The starting design was an antibody Fv that found no reliable position on its target, a Barstar (barnase inhibitor) domain-containing protein. All structures and binding outcomes here were computed, not measured.

Target: MTQDPAGRTVVTIDLDGVTDKAGLMDRCARALDLPEWFGRNWDALAEVLSDHSLWPEHAEERGLLIVVRGWGEYARARPEEWEVAEEVFAEATDRAAGLFVSLG

Starting design: VH: EVQLVQSGAEVKKPGASVKVSCKASGYIDDDSSFHWVRQAPGQGLEWIGGILIAIGLKKYRQKFQGRVTMTADTSTSTVYMELSSLRSEDTAVYYCARKVYERDDDGGYKRSYVWGQGTLVTVSS VL: DVQVTQSPSSLSASVGDRVTITCRSSQSILLFNFSVRLSWYLHKPGKAPQLLIYEASTRQSGVPDRFSGSGSGTDFTLTISSLQPEDFATYYCMQRWGLILTFGQGTKVEIK

The predicted pose of the binder on its target:
Amino acid sequence: MTQDPAGRTVVTIDLDGVTDKAGLMDRCARALDLPEWFGRNWDALAEVLSDHSLWPEHAEERGLLIVVRGWGEYARARPEEWEVAEEVFAEATDRAAGLFVSLG
Amino acid sequence: EVQLVQSGAEVKKPGASVKVSCKASGYIDDDSSFHWVRQAPGQGLEWIGGILIAIGLKKYRQKFQGRVTMTADTSTSTVYMELSSLRSEDTAVYYCARKVYERDDDGGYKRSYVWGQGTLVTVSS
Amino acid sequence: DVQVTQSPSSLSASVGDRVTITCRSSQSILLFNFSVRLSWYLHKPGKAPQLLIYEASTRQSGVPDRFSGSGSGTDFTLTISSLQPEDFATYYCMQRWGLILTFGQGTKVEIK
Repeated sequence: MTQDPAGRTVVTIDLDGVTDKAGLMDRCARALDLPEWFGRNWDALAEVLSDHSLWPEHAEERGLLIVVRGWGEYARARPEEWEVAEEVFAEATDRAAGLFVSLG
Repeated sequence: EVQLVQSGAEVKKPGASVKVSCKASGYIDDDSSFHWVRQAPGQGLEWIGGILIAIGLKKYRQKFQGRVTMTADTSTSTVYMELSSLRSEDTAVYYCARKVYERDDDGGYKRSYVWGQGTLVTVSS
Repeated sequence: DVQVTQSPSSLSASVGDRVTITCRSSQSILLFNFSVRLSWYLHKPGKAPQLLIYEASTRQSGVPDRFSGSGSGTDFTLTISSLQPEDFATYYCMQRWGLILTFGQGTKVEIK
């Protein structure tokens, strides 16, 4: 389990082997334990990332660090789509206090 | 290969509005983003705003907030910028731009913007 | 709004000179650990801006070797190692933060 020196709650989204939007949405839903009503589209992802009520327990107090791994294959396969993913993560960090995203 | 074709030059009076169109040669999909940039005579390039189609996100430079609206019509592959309450200092060439990627065999890609040909908007009494 | 300041606003130089243009951002442009989102453009009247350098230091395909970029964090530099007659133009740095683009005010390079 990855530890954050700043004590934030850490969630790892592993995109190894993922090269499309559907795979990315699936990995996000699993890593964040998103409810079954999650719409699995960019708009829905932007909304759930910035919704504190969906964050892991204690993450609102401690901060939430999302570590995205294995993204290189996706970025090479579908660079325009990956740029949308990056912008969704960036917008979420702008909107949600305590949200941080790292590409590892 | 993406090309952007903008609507023709406009002459407007102060207080009017102008709507400039930018038609893409291909379709507009979820991963498309577009920007509007202008250059007034003797001035530098000035970003006006951008739109990300995937989530309907629109960002405008603060000085234009309240006077500019950007929209997209995916059925016609066209993006629009409307600027209201025109002033003489809004006289400029207005460009639309779309980010593009070209895949390299080396496992990377090159990034650039494809620019429209520009639309001259003249605001005079 | 993020501010991006170029220096100098203009300069005069001779063919063969080394030219250095600087760009300072009011805010670091690193969103993720892996990228720097600063670009350099060349702009001549009547033409669309031409991308020279992206991600601070990567030369766009087709751009001559005399153009190079460096820098990180808030301070960035475009260098033209040996100025050519076709290089007189206005140069812009541009920072990207998500969907937001911020141009520097431009540096006009004039050939003596």

Numbering runs sequentially along each chain. H: and L: mark the binder's heavy and light chains, and residues without a prefix belong to the target. Each mutant was made from, and compared with, the best design so far, called the template.

The first mutation was D to L at position H:31, in CDR-H1. On this prediction, it would make binding stronger. Where the aspartate had no dependable contacts, the leucine lay against helical residues E80, E81 and V84. Removing a negative charge near glutamates, and offering valine a nonpolar partner, probably helped the binder settle. This mutant became the template.

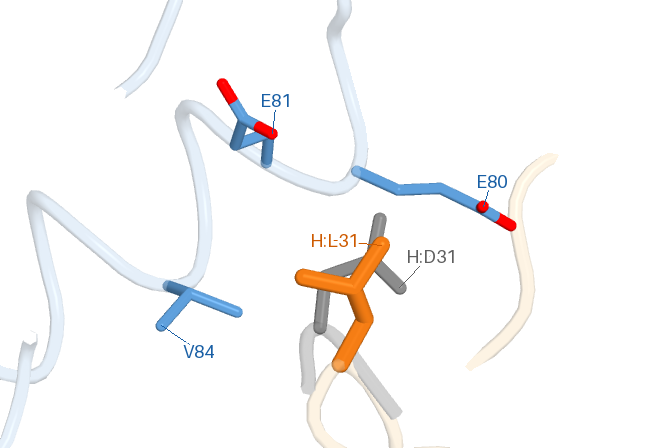
D to L at position H:31, with the old side chain gray, the new one orange and target residues E80, E81 and V84 blue. The close-ups each come from a single predicted structure, whose polar contacts are dashed; the description keeps to bonds found in a majority of the models.

With K to N at position H:59 and Y to N at position H:101, the binder was expected to bind far less tightly. H:K59, in CDR-H2, had formed a salt bridge with E91. H:Y101, in CDR-H3, had rested on P79, E80 and E83 and hydrogen-bonded to E83. Asparagine offers neither a charge nor a ring, and the mutant had no reliable placement, though either loss could have been responsible.

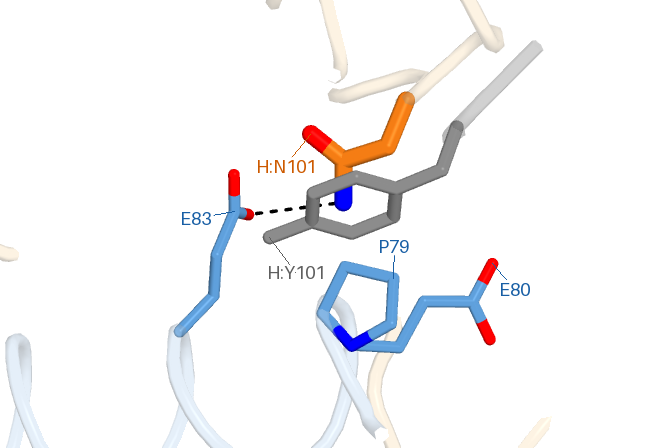
Y to N at position H:101, beside P79, E80 and E83.

Change: F to S at position L:32 and N to P at position L:33, in CDR-L1. Predicted hold on the target: neither tighter nor looser. The phenylalanine had only grazed strand residues V101, S102 and L103, and the serine made no lasting contact. The proline traded the asparagine's packing and hydrogen bond at S102 for contact with V101. The old contacts seemed to matter little, and the template stood.

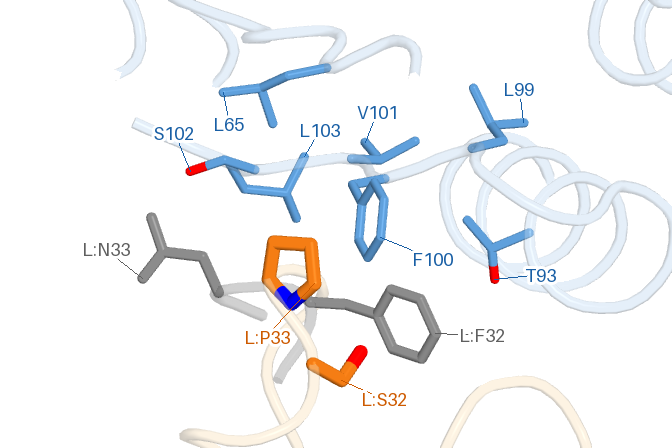
F to S at position L:32 and N to P at position L:33, near F100, V101, S102 and L103.

In silico, G to L at position L:98 raised affinity greatly. The glycine, in CDR-L3, had merely brushed E87 and A90, whereas the leucine pressed against E86 and E87. L:F32 also gained contact with F100. Glutamate has a hydrocarbon stem beneath its charge, and the leucine plausibly covered surface that glycine could not reach. The mutation was kept.

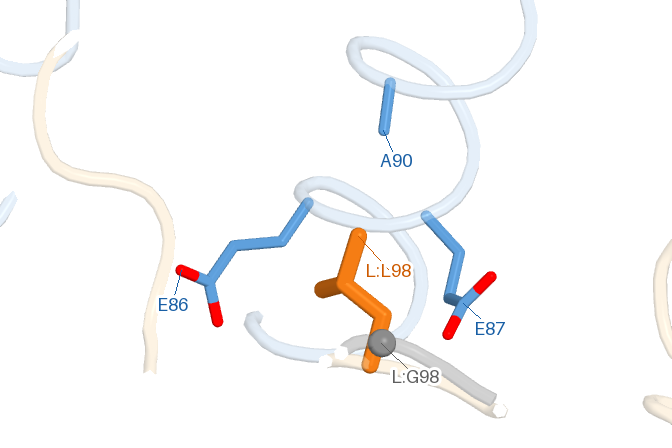
G to L at position L:98, near E86, E87 and A90, with the old binder overlaid on the new pose.

Y to K at position H:101 with G to K at position H:107 would, on this prediction, make binding weaker. H:K101 touched E80 and made a backbone hydrogen bond with it, but gave up P79 and E83. Neither residue at H:107 engaged the target steadily. H:L31 also lost contact with E80, and H:D29 no longer sat near it. Added positive charge apparently could not replace the ring's broad contact, and the pair was dropped.

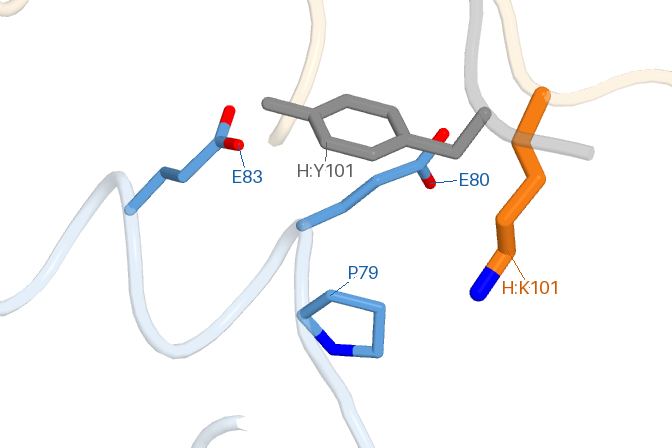
Y to K at position H:101, beside P79, E80 and E83.

With L to V at position L:31 and L to N at position L:99, the binder was expected to bind less tightly. L:31 had no stable contact before or after, and L:99 kept its backbone hydrogen bond to E87. Elsewhere, H:I55 reached E91 and L:F32 left S102. These small shifts did not explain the decline, and neither mutation was kept.

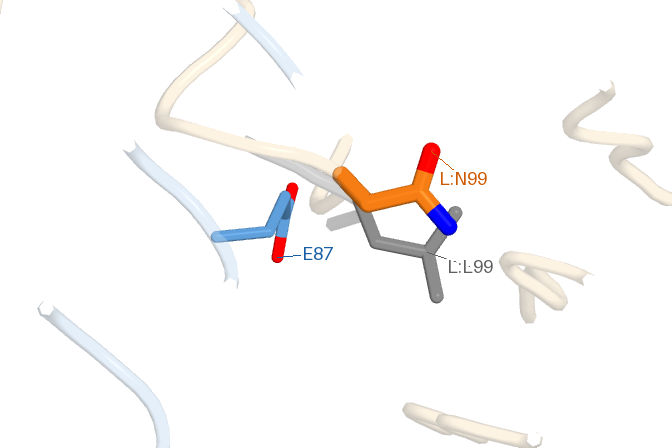
L to N at position L:99, beside E87.

Change: I to L at position H:55, in CDR-H2. Modelled hold on the target: about the same. Both isomers nestled against W42, D43 and V88, although L:F32 lost contact with S102. This partly hydrophobic patch seemed indifferent to where the side chain branched. The template kept its isoleucine.

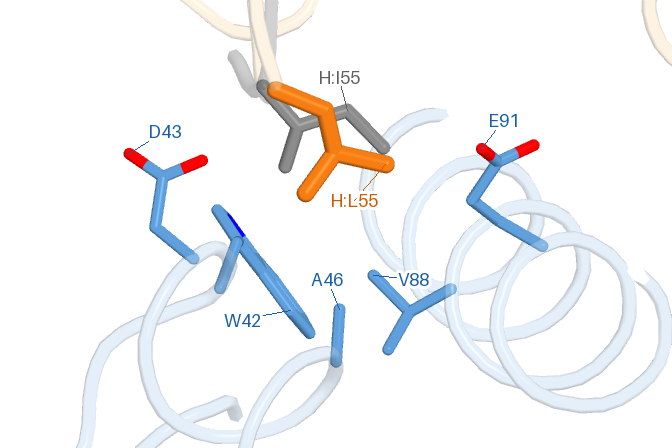
I to L at position H:55, among W42, D43, A46, V88 and E91.

In silico, S to K at position H:33 with Y to F at position H:101 raised affinity. The serine, in CDR-H1, had no steady partner, while the lysine formed a salt bridge with E83. The phenylalanine stayed on P79, E80 and E83 without the tyrosine's hydrogen bond, suggesting that the ring mattered more than the hydroxyl. H:I55 gained E91, and L:F32 no longer packed against V101 and S102. Both mutations entered the template, with the credit undivided.

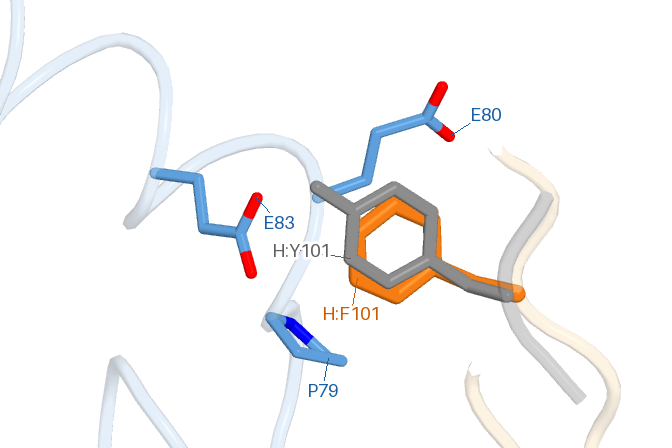
Y to F at position H:101, beside P79, E80 and E83.

F to L at position L:32 was predicted to make binding little different. The phenylalanine had skimmed F100, V101 and L103, and the leucine instead made a backbone-to-backbone hydrogen bond with L103. Such a bond needs no particular side chain, and this position again seemed to contribute little. The template was unchanged.

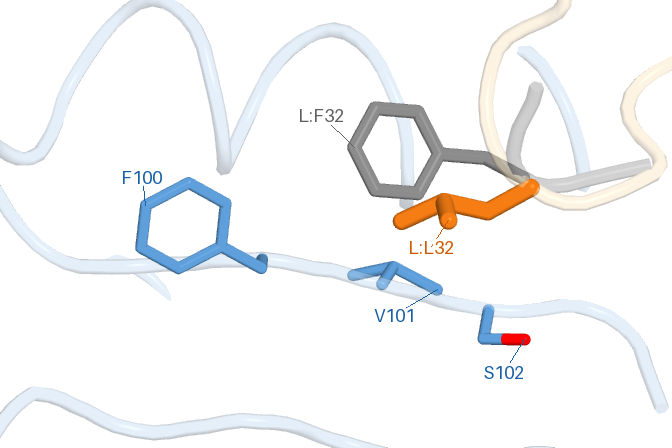
F to L at position L:32, near F100, V101 and S102.

With L to Y at position H:57 and S to L at position L:35, the binder was expected to bind much less tightly. The tyrosine, in CDR-H2, kept the leucine's contact with E91, reached E87 and hydrogen-bonded to D94. H:K33 gained packing on E83 and a salt bridge with E87. However, L:35, in CDR-L1, exchanged its hydrogen bonds to E86 for a glancing touch on W71, H:K59 lost its salt bridge with E91, and L:L98 came off E87. The disturbance to other residues may have outweighed the new contacts, and the pair was discarded.

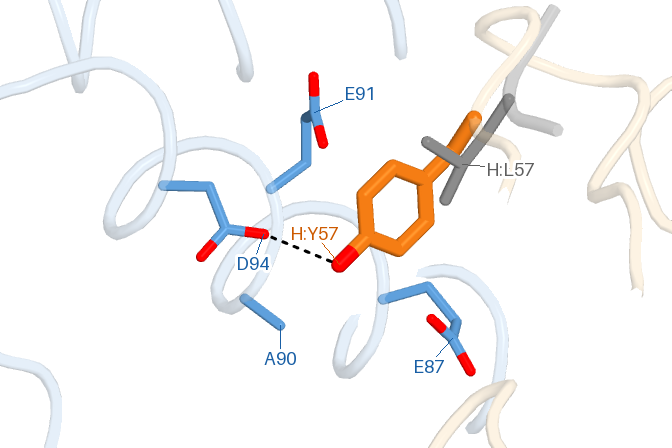
L to Y at position H:57, near E87, A90, E91 and D94.

Change: K to R at position H:99 and S to T at position L:35. Computed hold on the target: tighter. The arginine, in CDR-H3, preserved the lysine's salt bridge with E83, while the threonine lost the serine's hydrogen bonds to E86 and only brushed W71. Arginine's broad guanidinium group may have paired better with the carboxylate, but the contacts did not account for the gain. Both mutations were carried forward.

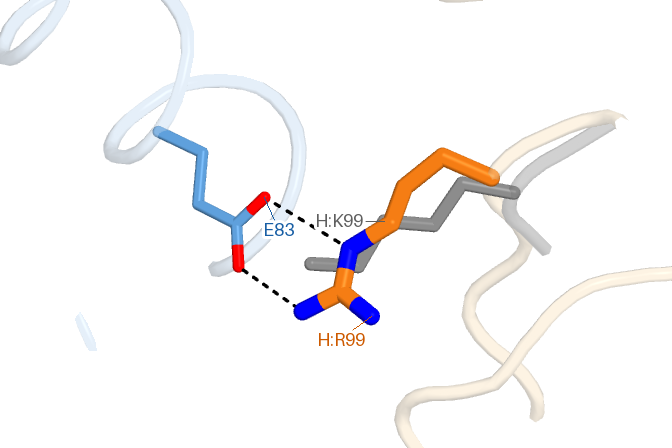
K to R at position H:99, beside E83.

In silico, L to D at position L:99 lowered affinity sharply. The backbone hydrogen bond to E87 survived, but CDR-L3 now held a carboxylate close to E83 and E87. H:K59 switched from E91 and D94 to E87, and H:K33 gained contacts with V84 and the backbone of E83. Charge repulsion was the likely main cost, though the earlier asparagine mutant left open that losing leucine also mattered. The leucine stayed.

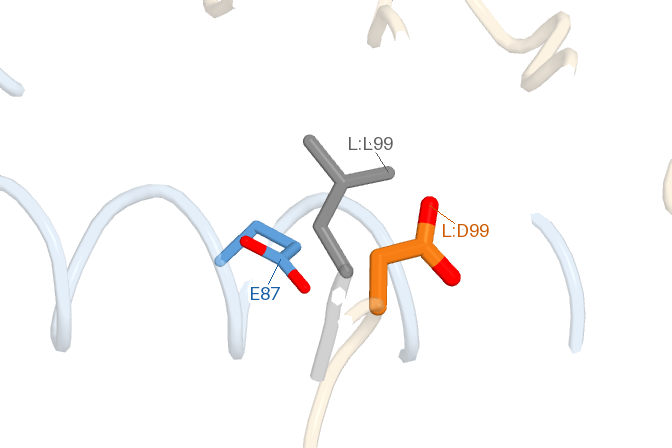
L to D at position L:99, beside E87.

I to L at position H:55, repeated on the current template, would on this prediction make binding no different. The leucine covered W42, D43, V88 and E91 as the isoleucine had, and added a backbone hydrogen bond to D43, while H:L31 reached W42. The additions brought no evident benefit, and the mutation was not adopted.

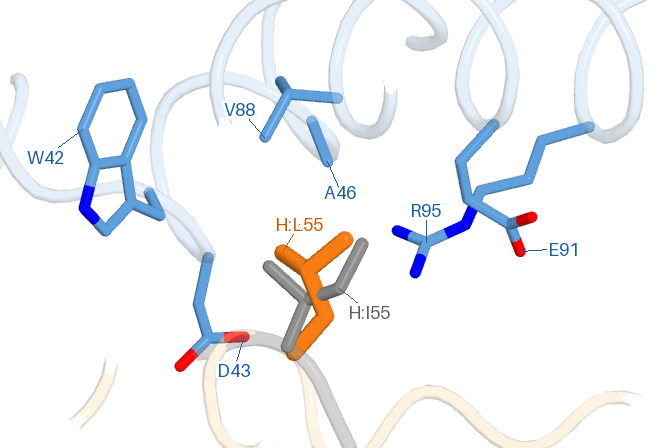
I to L at position H:55, among W42, D43, V88 and E91.

With I to L at both positions H:53 and H:55, the binder was expected to bind about as tightly. Neither isomer at H:53 made steady contact. H:L55 stayed on W42, V88 and E91, and met D43 through a backbone hydrogen bond in place of packing. The hydrophobic character of CDR-H2 was preserved, which probably explained the tie, and the template stood.

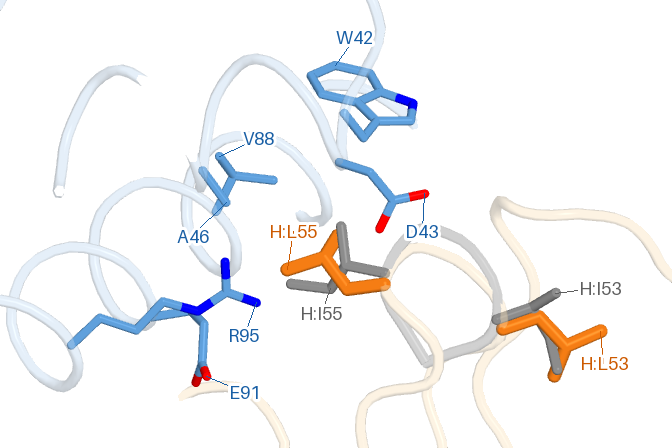
I to L at positions H:53 and H:55, with W42, D43, V88 and E91.

Change: S to A at position H:32, in CDR-H1. Predicted hold on the target: neither tighter nor looser. Serine and alanine each made only faint contact with E80, so the hydroxyl appeared to do little. The serine remained.

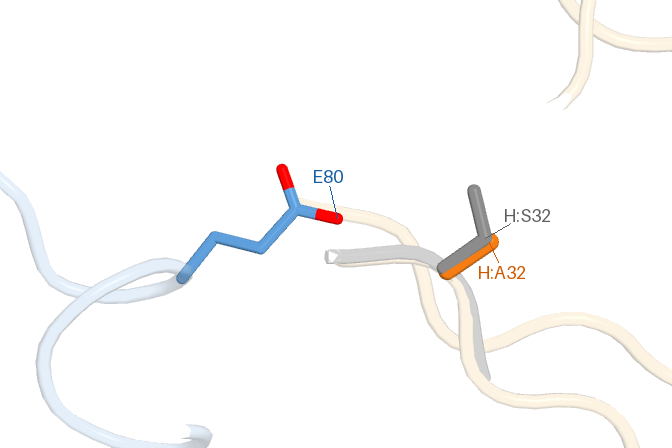
S to A at position H:32, beside E80.

In silico, F to N at position H:101 with R to K at position L:96 lowered affinity greatly. The phenylalanine had covered P79, E80 and E83, and the arginine, in CDR-L3, had formed a salt bridge with E83. Now the binder shifted. H:N101 lay against F100 and hydrogen-bonded to the backbone of the target's L99, L:K96 paired with E91 and D94, H:L52 left V84, and H:D29 moved away from E80. The original residues probably helped fix the binder's position, though their separate roles were unresolved. The mutant was set aside.

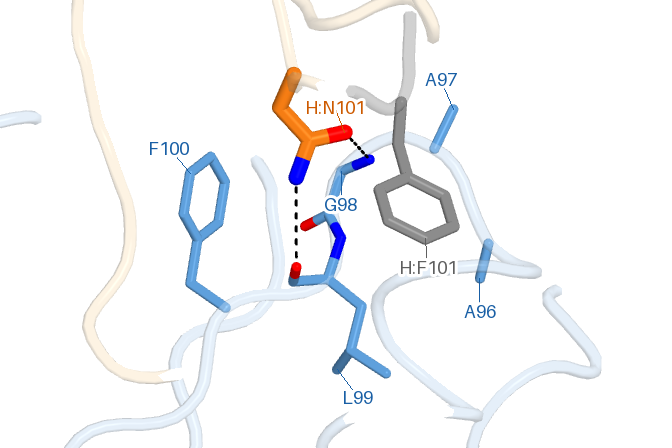
F to N at position H:101, near target residues A96 to F100, with the old binder overlaid on the new pose.

On this prediction, I to L at position H:55 with Y to W at position H:109 would leave binding much the same. H:L55 again kept W42, V88 and E91 and replaced packing on D43 with a backbone hydrogen bond. The tryptophan, in CDR-H3, rested on P79 as the tyrosine had, and added a hydrogen bond to the backbone of R76. Either ring seemed adequate against the proline, and the template was retained.

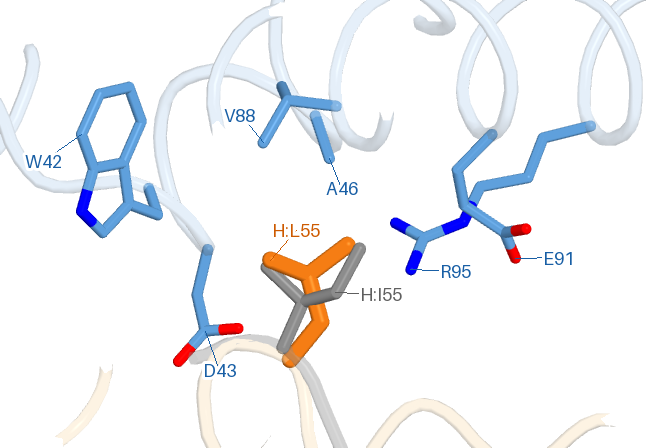
I to L at position H:55, among W42, D43, V88 and E91.

The best design overall carried D to L at H:31, S to K at H:33, K to R at H:99, Y to F at H:101, S to T at L:35 and G to L at L:98. It had a confidently modelled interface and was predicted to bind far better than the starting design.

Final design: VH: EVQLVQSGAEVKKPGASVKVSCKASGYIDDLSKFHWVRQAPGQGLEWIGGILIAIGLKKYRQKFQGRVTMTADTSTSTVYMELSSLRSEDTAVYYCARRVFERDDDGGYKRSYVWGQGTLVTVSS VL: DVQVTQSPSSLSASVGDRVTITCRSSQSILLFNFTVRLSWYLHKPGKAPQLLIYEASTRQSGVPDRFSGSGSGTDFTLTISSLQPEDFATYYCMQRWLLILTFGQGTKVEIK

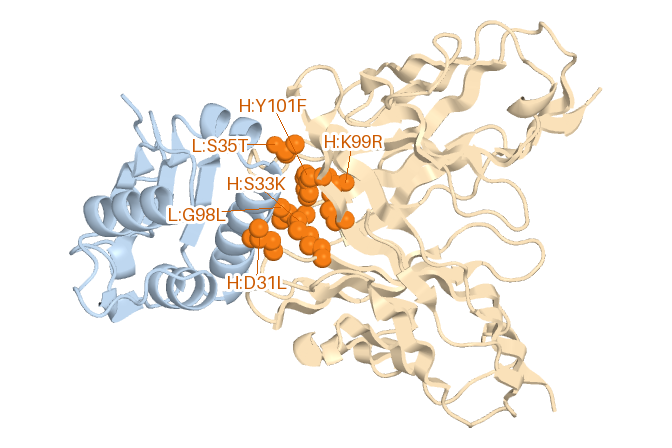
The final complex, with the target pale blue, the binder pale orange and the side chains that differ from the start as orange spheres.

The predictions favored a binder that met the acidic helical surface from E80 to D94 with well-placed positive charges. H:K33, H:R99 and L:R96 converged on E83, H:K33 also reached E87, and H:K59 paired with E91 and D94.

Around those charges, they favored nonpolar side chains. The clearest evidence came from single mutations, which put leucine at H:31 against E80, E81 and V84, and leucine at L:98 against E86 and E87. Isoleucine or leucine served equally at H:55, against W42 and V88. An aromatic ring suited H:101, over P79, E80 and E83, and every mutant lacking it fared worse, although each also carried a second mutation.

The predictions argued against acidic side chains facing the glutamates at H:31 or L:99, and against changes that separated H:K59 from E91. They offered little reward for the substitutions at L:32 and L:33 beside the target's strand, or for extra hydrogen bonds alone. What they favored was close nonpolar packing on the helices, with the salt bridges left intact.